# Side-chain replacements in a minibinder against bacterioferritin

The target is bacterioferritin from a Bacillota bacterium.

Target sequence: MQGDPRLIEALNALLADELAAINQYVVHAEMCEDWGYGKLHESFEKRAITEMRHAEELIGRILFLGGKPIVTKLTSIQIGDDVPKQLEFDRQAEERAIKAYNDAIALAAEVGDNATKDMLVEILKDEDQHMDELEELLEQIEHMTLPIFLTTQVG

Starting binder: MSLSKREQLELMERFYKRMAEKYVDPDVIEIIEDFPDIFEAKALLEALQEEMPRSASHGGSRSGIRALLIMIMLIQWLDQLRKAEASQ

The two are predicted to dock like this:
Amino acid sequence: MQGDPRLIEALNALLADELAAINQYVVHAEMCEDWGYGKLHESFEKRAITEMRHAEELIGRILFLGGKPIVTKLTSIQIGDDVPKQLEFDRQAEERAIKAYNDAIALAAEVGDNATKDMLVEILKDEDQHMDELEELLEQIEHMTLPIFLTTQVG
Amino acid sequence: MSLSKREQLELMERFYKRMAEKYVDPDVIEIIEDFPDIFEAKALLEALQEEMPRSASHGGSRSGIRALLIMIMLIQWLDQLRKAEASQ
Repeated sequence: MQGDPRLIEALNALLADELAAINQYVVHAEMCEDWGYGKLHESFEKRAITEMRHAEELIGRILFLGGKPIVTKLTSIQIGDDVPKQLEFDRQAEERAIKAYNDAIALAAEVGDNATKDMLVEILKDEDQHMDELEELLEQIEHMTLPIFLTTQVG
Repeated sequence: MSLSKREQLELMERFYKRMAEKYVDPDVIEIIEDFPDIFEAKALLEALQEEMPRSASHGGSRSGIRALLIMIMLIQWLDQLRKAEASQ
């Protein structure tokens, strides 16, 4: 099927963001594992796997629309050297993703591709949940201080 | 202390090898590890574009896309890690 070129371009932009997010969350997950913060490791890893599912859905849709999926090298990830920086960089990544998905949803509706719109809405729900989780962890650090918060993440 | 690019690549390698054990045929993993420079991301992207439409038309599985994506990512950073070691 031949899709609208503007929509295919937007899907590839989302795909580039997803691939960057996967690697950023992976590095943070493995850093936390090495530090012994098993709960943070599990949280970051689960989020990275969810972003991998999003990338798979985008690739499949781009191919169905007759586009070429663009797998880009990830040179623009932000790695935090401590837990608060990791959470804040990941929060910023989710914030940018939410905006980009909303823009793409509007475009999918404009070009009359409701199947793409519905797929993007389901992905956006995951991004909202990720943002909520990251904000909760950052608020916990603010409320209990970093040393105390980290004791809750061992494991 | 900020992680070096090499350290980041090593963490990515550790993760993607673990994922590959779950989703990728062990024979394919062995080929990738033995000949990491035989596959480039560009060549795998072209194969993805040629193979995935046929898979989709036969009721193709999203699990095939996951395996191919993992292979692409594994090849990309294995190549980068090898180049970083050579520059030592």

All structures and binding effects described here are predicted by computation rather than measured in a laboratory.

## Mutant 1

With binder replacements Leu11 to Ala and Phe15 to Tyr, this mutant is likely to bind far less avidly than the baseline, the best design so far. Leu11 originally rests against target Glu30, and Phe15 against target Val26, Glu45 and Met52. The mutant has no reliable pose, perhaps because alanine leaves a gap or tyrosine buries a hydroxyl.

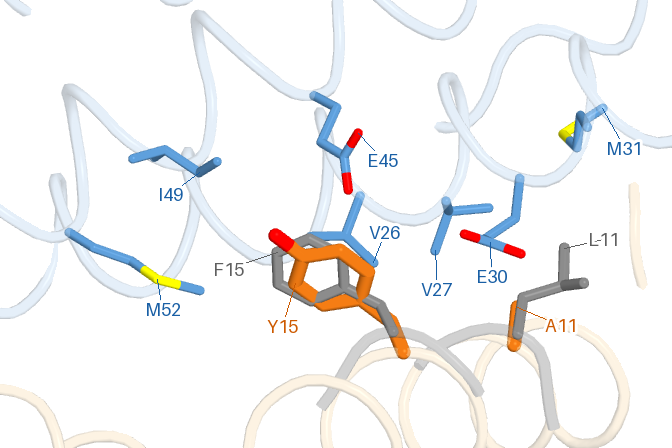
Leu11 to Ala and Phe15 to Tyr near target Val26, Glu30 and Met52, with old side chains gray, new ones orange and target residues blue. These views use one predicted model apiece and draw its polar contacts as dashes; only those that persist from model to model count as bonds in the text.

## Mutant 2

For Phe15 to His, Tyr16 to Phe and Met52 to Phe, the prediction is strongly unfavorable. No dependable complex emerges. The replacements make ring 15 more polar, remove Tyr16's hydrogen bond to target Asn23 and enlarge a residue touching target Leu63; their effects cannot be separated.

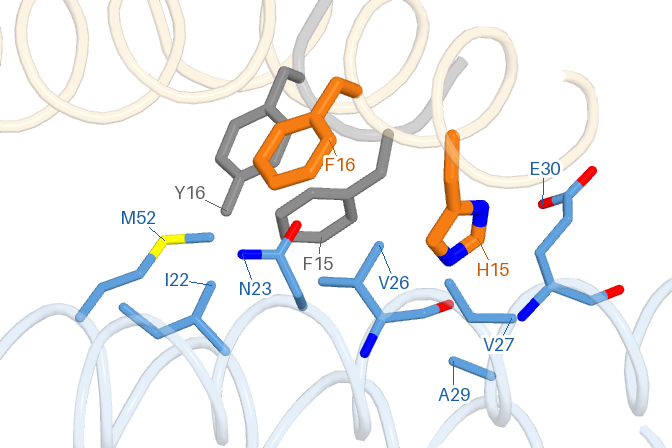
Phe15 to His and Tyr16 to Phe near target Asn23, Val26 and Met52.

## Mutant 3

The mutant carrying Met12 to Phe, Arg18 to His and Met19 to Trp binds much less tightly than the baseline in the model. Its placement is uncertain. Histidine probably cannot sustain Arg18's salt bridges to target Glu30 and Glu45, while the larger rings may crowd target Asn23, Val27 and Ile49, which the methionines contact.

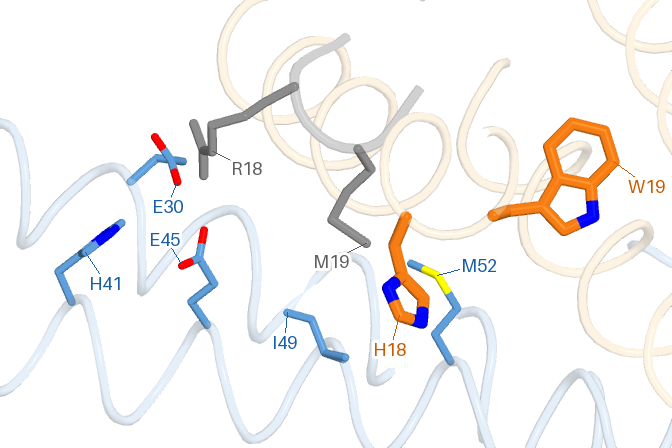
Arg18 to His and Met19 to Trp, overlaid on the earlier pose, near target Glu30, Glu45 and Ile49.

## Mutant 4

Given Met19 to Gln and Ser61 to Arg, the mutant is expected to surpass the baseline. Gln19 only grazes target Ile49, where methionine packed, and neither residue at 61 holds a steady target contact. The contacts do not explain the gain. Both replacements are carried forward.

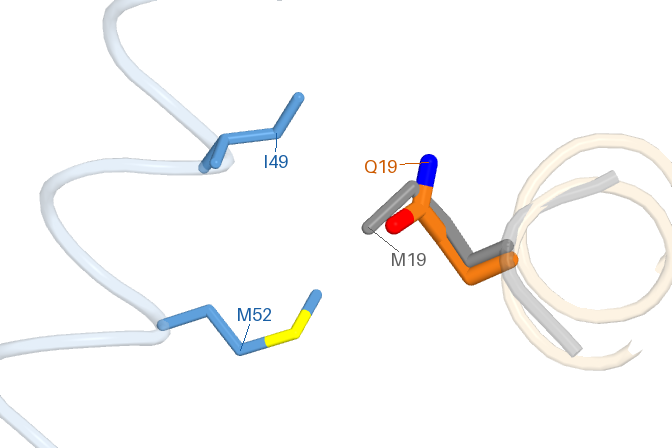
Met19 to Gln beside target Ile49 and Met52.

## Mutant 5

Leu3 to Pro with Leu11 to Trp probably leaves binding about as tight as before. Pro3 retains target Met31 and adds Ile79, while Trp11 spreads from target Glu30 onto Val27 and Met31. Binder Arg14, however, loses its salt bridge to target Asp34, and Gln8 leaves target Ile79. Gains and losses may cancel, and the baseline stands.

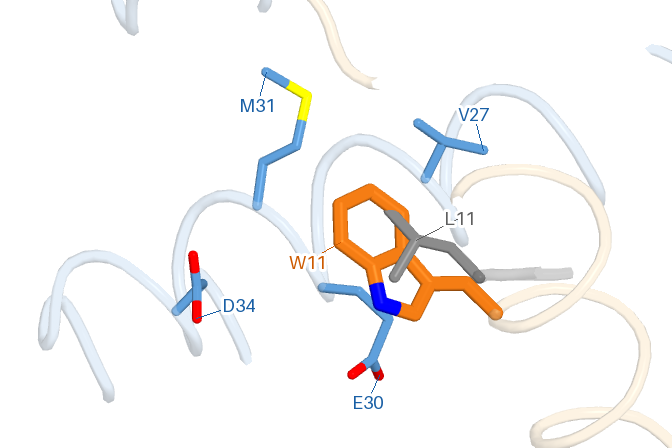
Leu11 to Trp near target Val27, Glu30, Met31 and Asp34.

## Mutant 6

With Leu11 to Trp and Arg66 to Lys, affinity will probably fall sharply. No credible pose remains. Arg66 normally lies against target Met52 and forms a salt bridge with target Glu56; lysine keeps the charge but has less reach. Because Trp11 is tolerated alongside Pro3, suspicion falls on Lys66, although it is not tested alone.

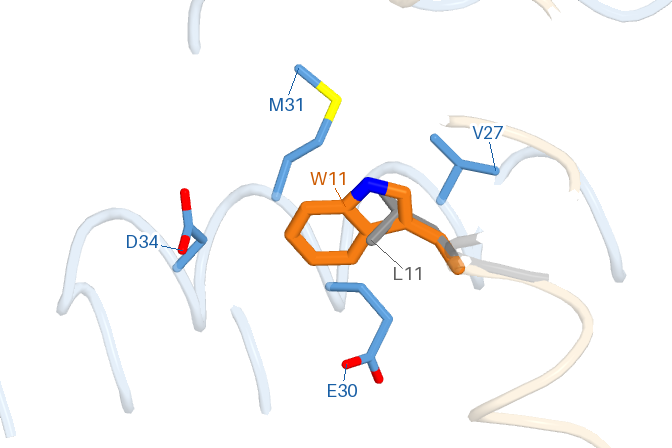
Leu11 to Trp beside target Val27, Glu30 and Met31.

## Mutant 7

Combining Leu11 to Trp, Met12 to Leu and Arg66 to Lys is likely to give far less avid binding than the baseline. The pose is again unresolved. Branched leucine might fit target Asn23 and Val27 differently from flexible methionine, but it evidently does not rescue the other two replacements.

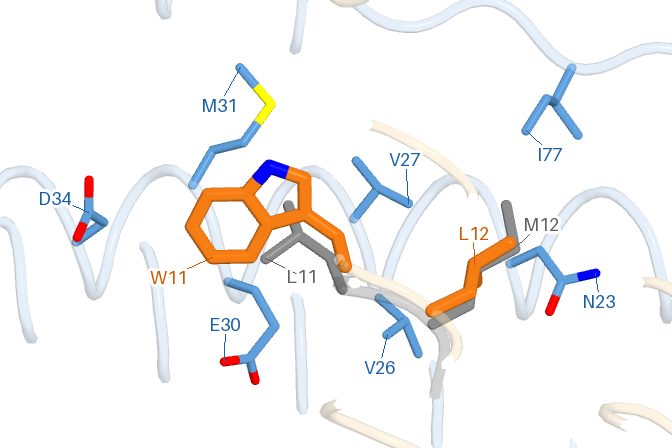
Leu11 to Trp and Met12 to Leu near target Asn23, Val27 and Glu30.

## Mutant 8

For Leu3 to Pro, Met73 to Gln and Gln76 to Leu, the computed verdict is favorable. Where Met73 merely brushed target Asn23, the Gln73 amide forms a hydrogen bond, plausibly a better match for this polar residue. Pro3 again adds target Ile79, while Leu76 gives up faint contacts with target Val71, Thr72 and Leu74. All three enter the baseline, their individual contributions unknown.

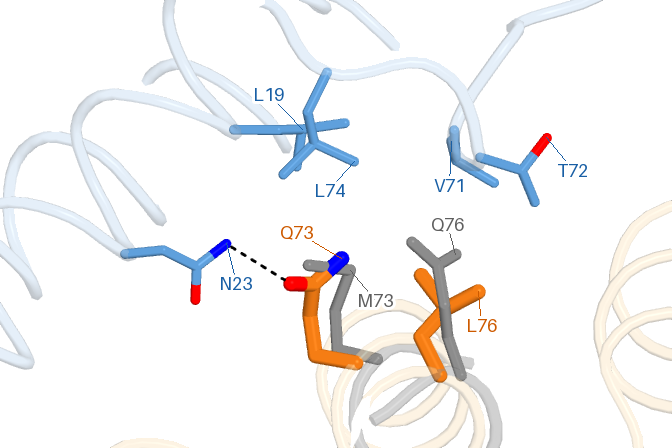
Met73 to Gln and Gln76 to Leu near target Asn23, Val71 and Leu74.

## Mutant 9

The mutant with Ser2 to Tyr, Arg14 to Glu and Arg18 to Ala is modelled as binding much less tightly. It has no trustworthy pose. Ser2 hardly meets the target, but the arginines form salt bridges with target Glu30, Asp34 and Glu45. Reversing one charge and deleting the other probably turns attraction into repulsion.

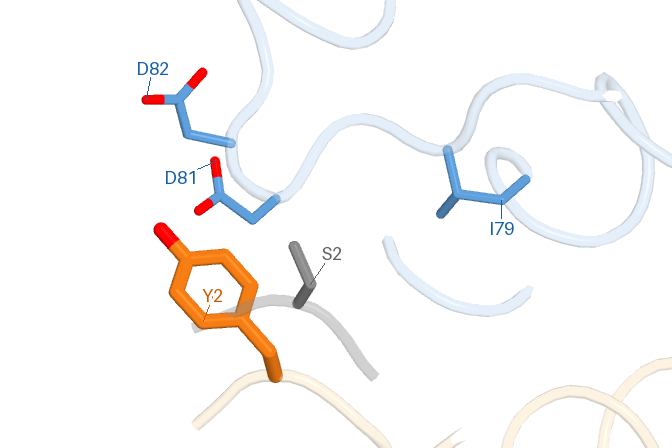
Ser2 to Tyr, overlaid on the earlier pose, near target Ile79 and Asp81.

## Mutant 10

Given Met1 to Arg and Gln8 to Ser, the mutant is expected to fall far short of the baseline. Its position on the target is undetermined. Met1 only skims target Asp81, whereas Gln8 packs against target Val27 and Ile79, which serine may be too short to reach.

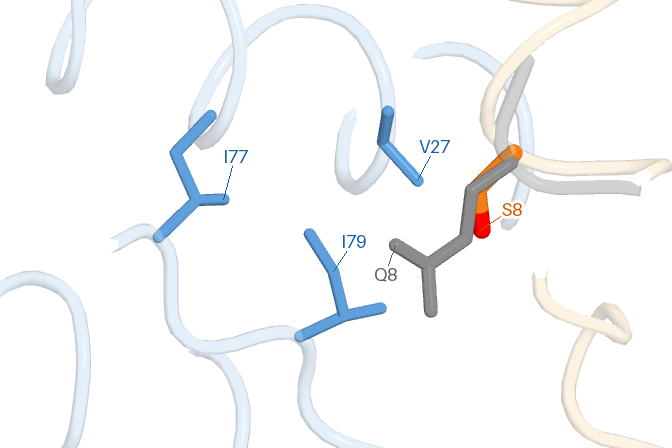
Gln8 to Ser near target Val27 and Ile79.

## Mutant 11

Arg18 to Lys with Arg54 to Val probably weakens binding. Lys18 keeps the salt bridge to target Glu45 but loses that to Glu30, suggesting that arginine's broad head is needed to span both. Binder Arg14 also loses its hydrogen bond to the Glu30 backbone, and Val54 forfeits light contacts around target Leu63.

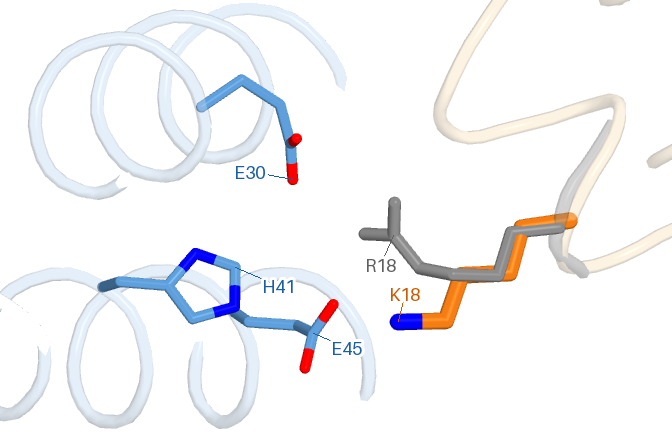
Arg18 to Lys near target Glu30, His41 and Glu45.

## Mutant 12

With Glu46 to Gln, Arg54 to Val and Ile72 to Leu, affinity will probably decrease. Leu72 meets target Val71 as isoleucine did, and only marginal contacts disappear, including that of Glu46 with target Lys68. Such small differences do not clearly account for the decline.

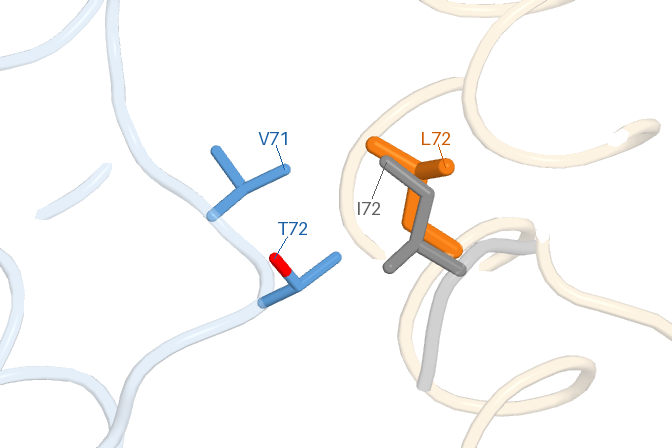
Ile72 to Leu beside target Val71 and Thr72.

## Mutant 13

Leu45 to Arg with Arg54 to Ser is likely to make binding far less avid. Leu45 packs against target Val71, whereas neither new residue holds a steady contact, and binder Gln49 leaves target Leu63. Arginine may suit this loop poorly, although Ser54 could share responsibility.

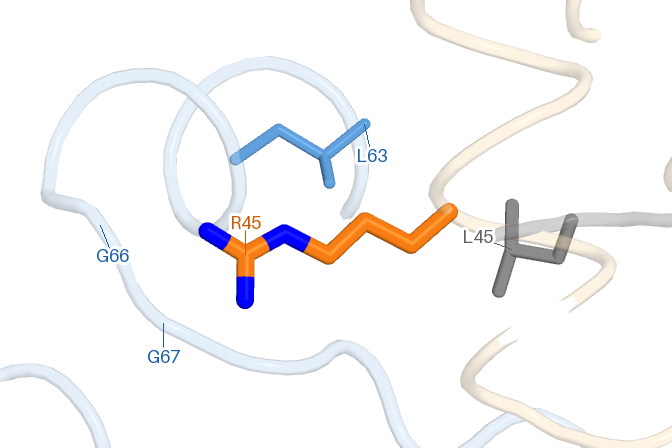
Leu45 to Arg near target Leu63, Gly66 and Gly67, with the old binder overlaid on the new pose.

## Mutant 14

For Gln8 to Ile and Phe15 to Ile, the prediction is strongly unfavorable. No convincing complex forms. Isoleucine is hydrophobic, but its branched shape may reproduce neither Gln8's reach toward target Val27 and Ile79 nor Phe15's flat face against target Val26 and Met52.

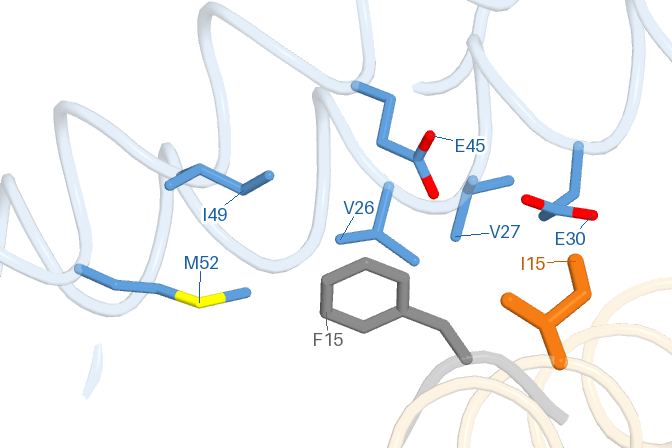
Phe15 to Ile near target Val26, Glu45 and Met52.

## Mutant 15

The mutant with Tyr16 to Phe and Leu45 to Glu is predicted to bind more tightly than the baseline. Where leucine touched target Val71, binder Glu45 lies along target Ile70 to Thr72, hydrogen bonding to the backbone of Val71 and Thr72 and to the Thr72 side chain. Binder Gln73 also gains a bond to the Val71 backbone. Pairing these loop groups plausibly outweighs Phe16's lost hydrogen bond to target Asn23. Both replacements are kept.

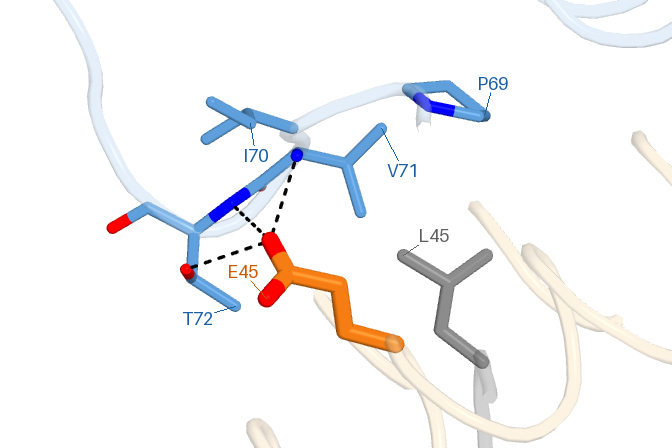
Leu45 to Glu along target Pro69, Ile70, Val71 and Thr72.

## Design preferences of the target

Mutant 15 is the best design overall, with a confidently modelled interface and far better predicted binding than the start. It carries Pro3, Phe16, Gln19, Glu45, Arg61, Gln73 and Leu76.

Final binder: MSPSKREQLELMERFFKRQAEKYVDPDVIEIIEDFPDIFEAKALEEALQEEMPRSASHGGRRSGIRALLIMIQLILWLDQLRKAEASQ

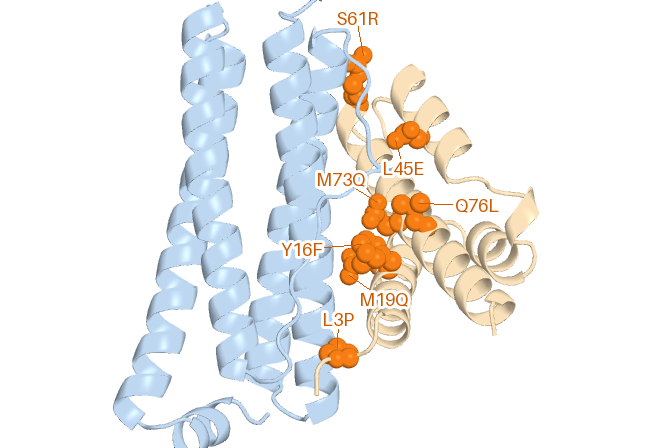
The final complex, with the target pale blue, the binder pale orange and side chains that differ from the start as orange spheres.

The predictions favor arginines at binder positions 14, 18 and 66, facing target Glu30, Asp34, Glu45 and Glu56. They favor retaining Gln8, Leu11, Met12 and Phe15 over the target helix bearing Val26 and Val27, and aliphatic residues at 48, 65, 69 and 72 around target Ile59 and Val71. Target Asn23 and the loop at Val71 and Thr72 appear to prefer hydrogen-bonding partners, supplied by binder Gln73, Trp77 and Glu45.

Although every mutant combines replacements, the predictions argue against exchanging those arginines, even for lysine, altering Gln8 or Phe15, removing Arg54, or placing arginine at binder position 45.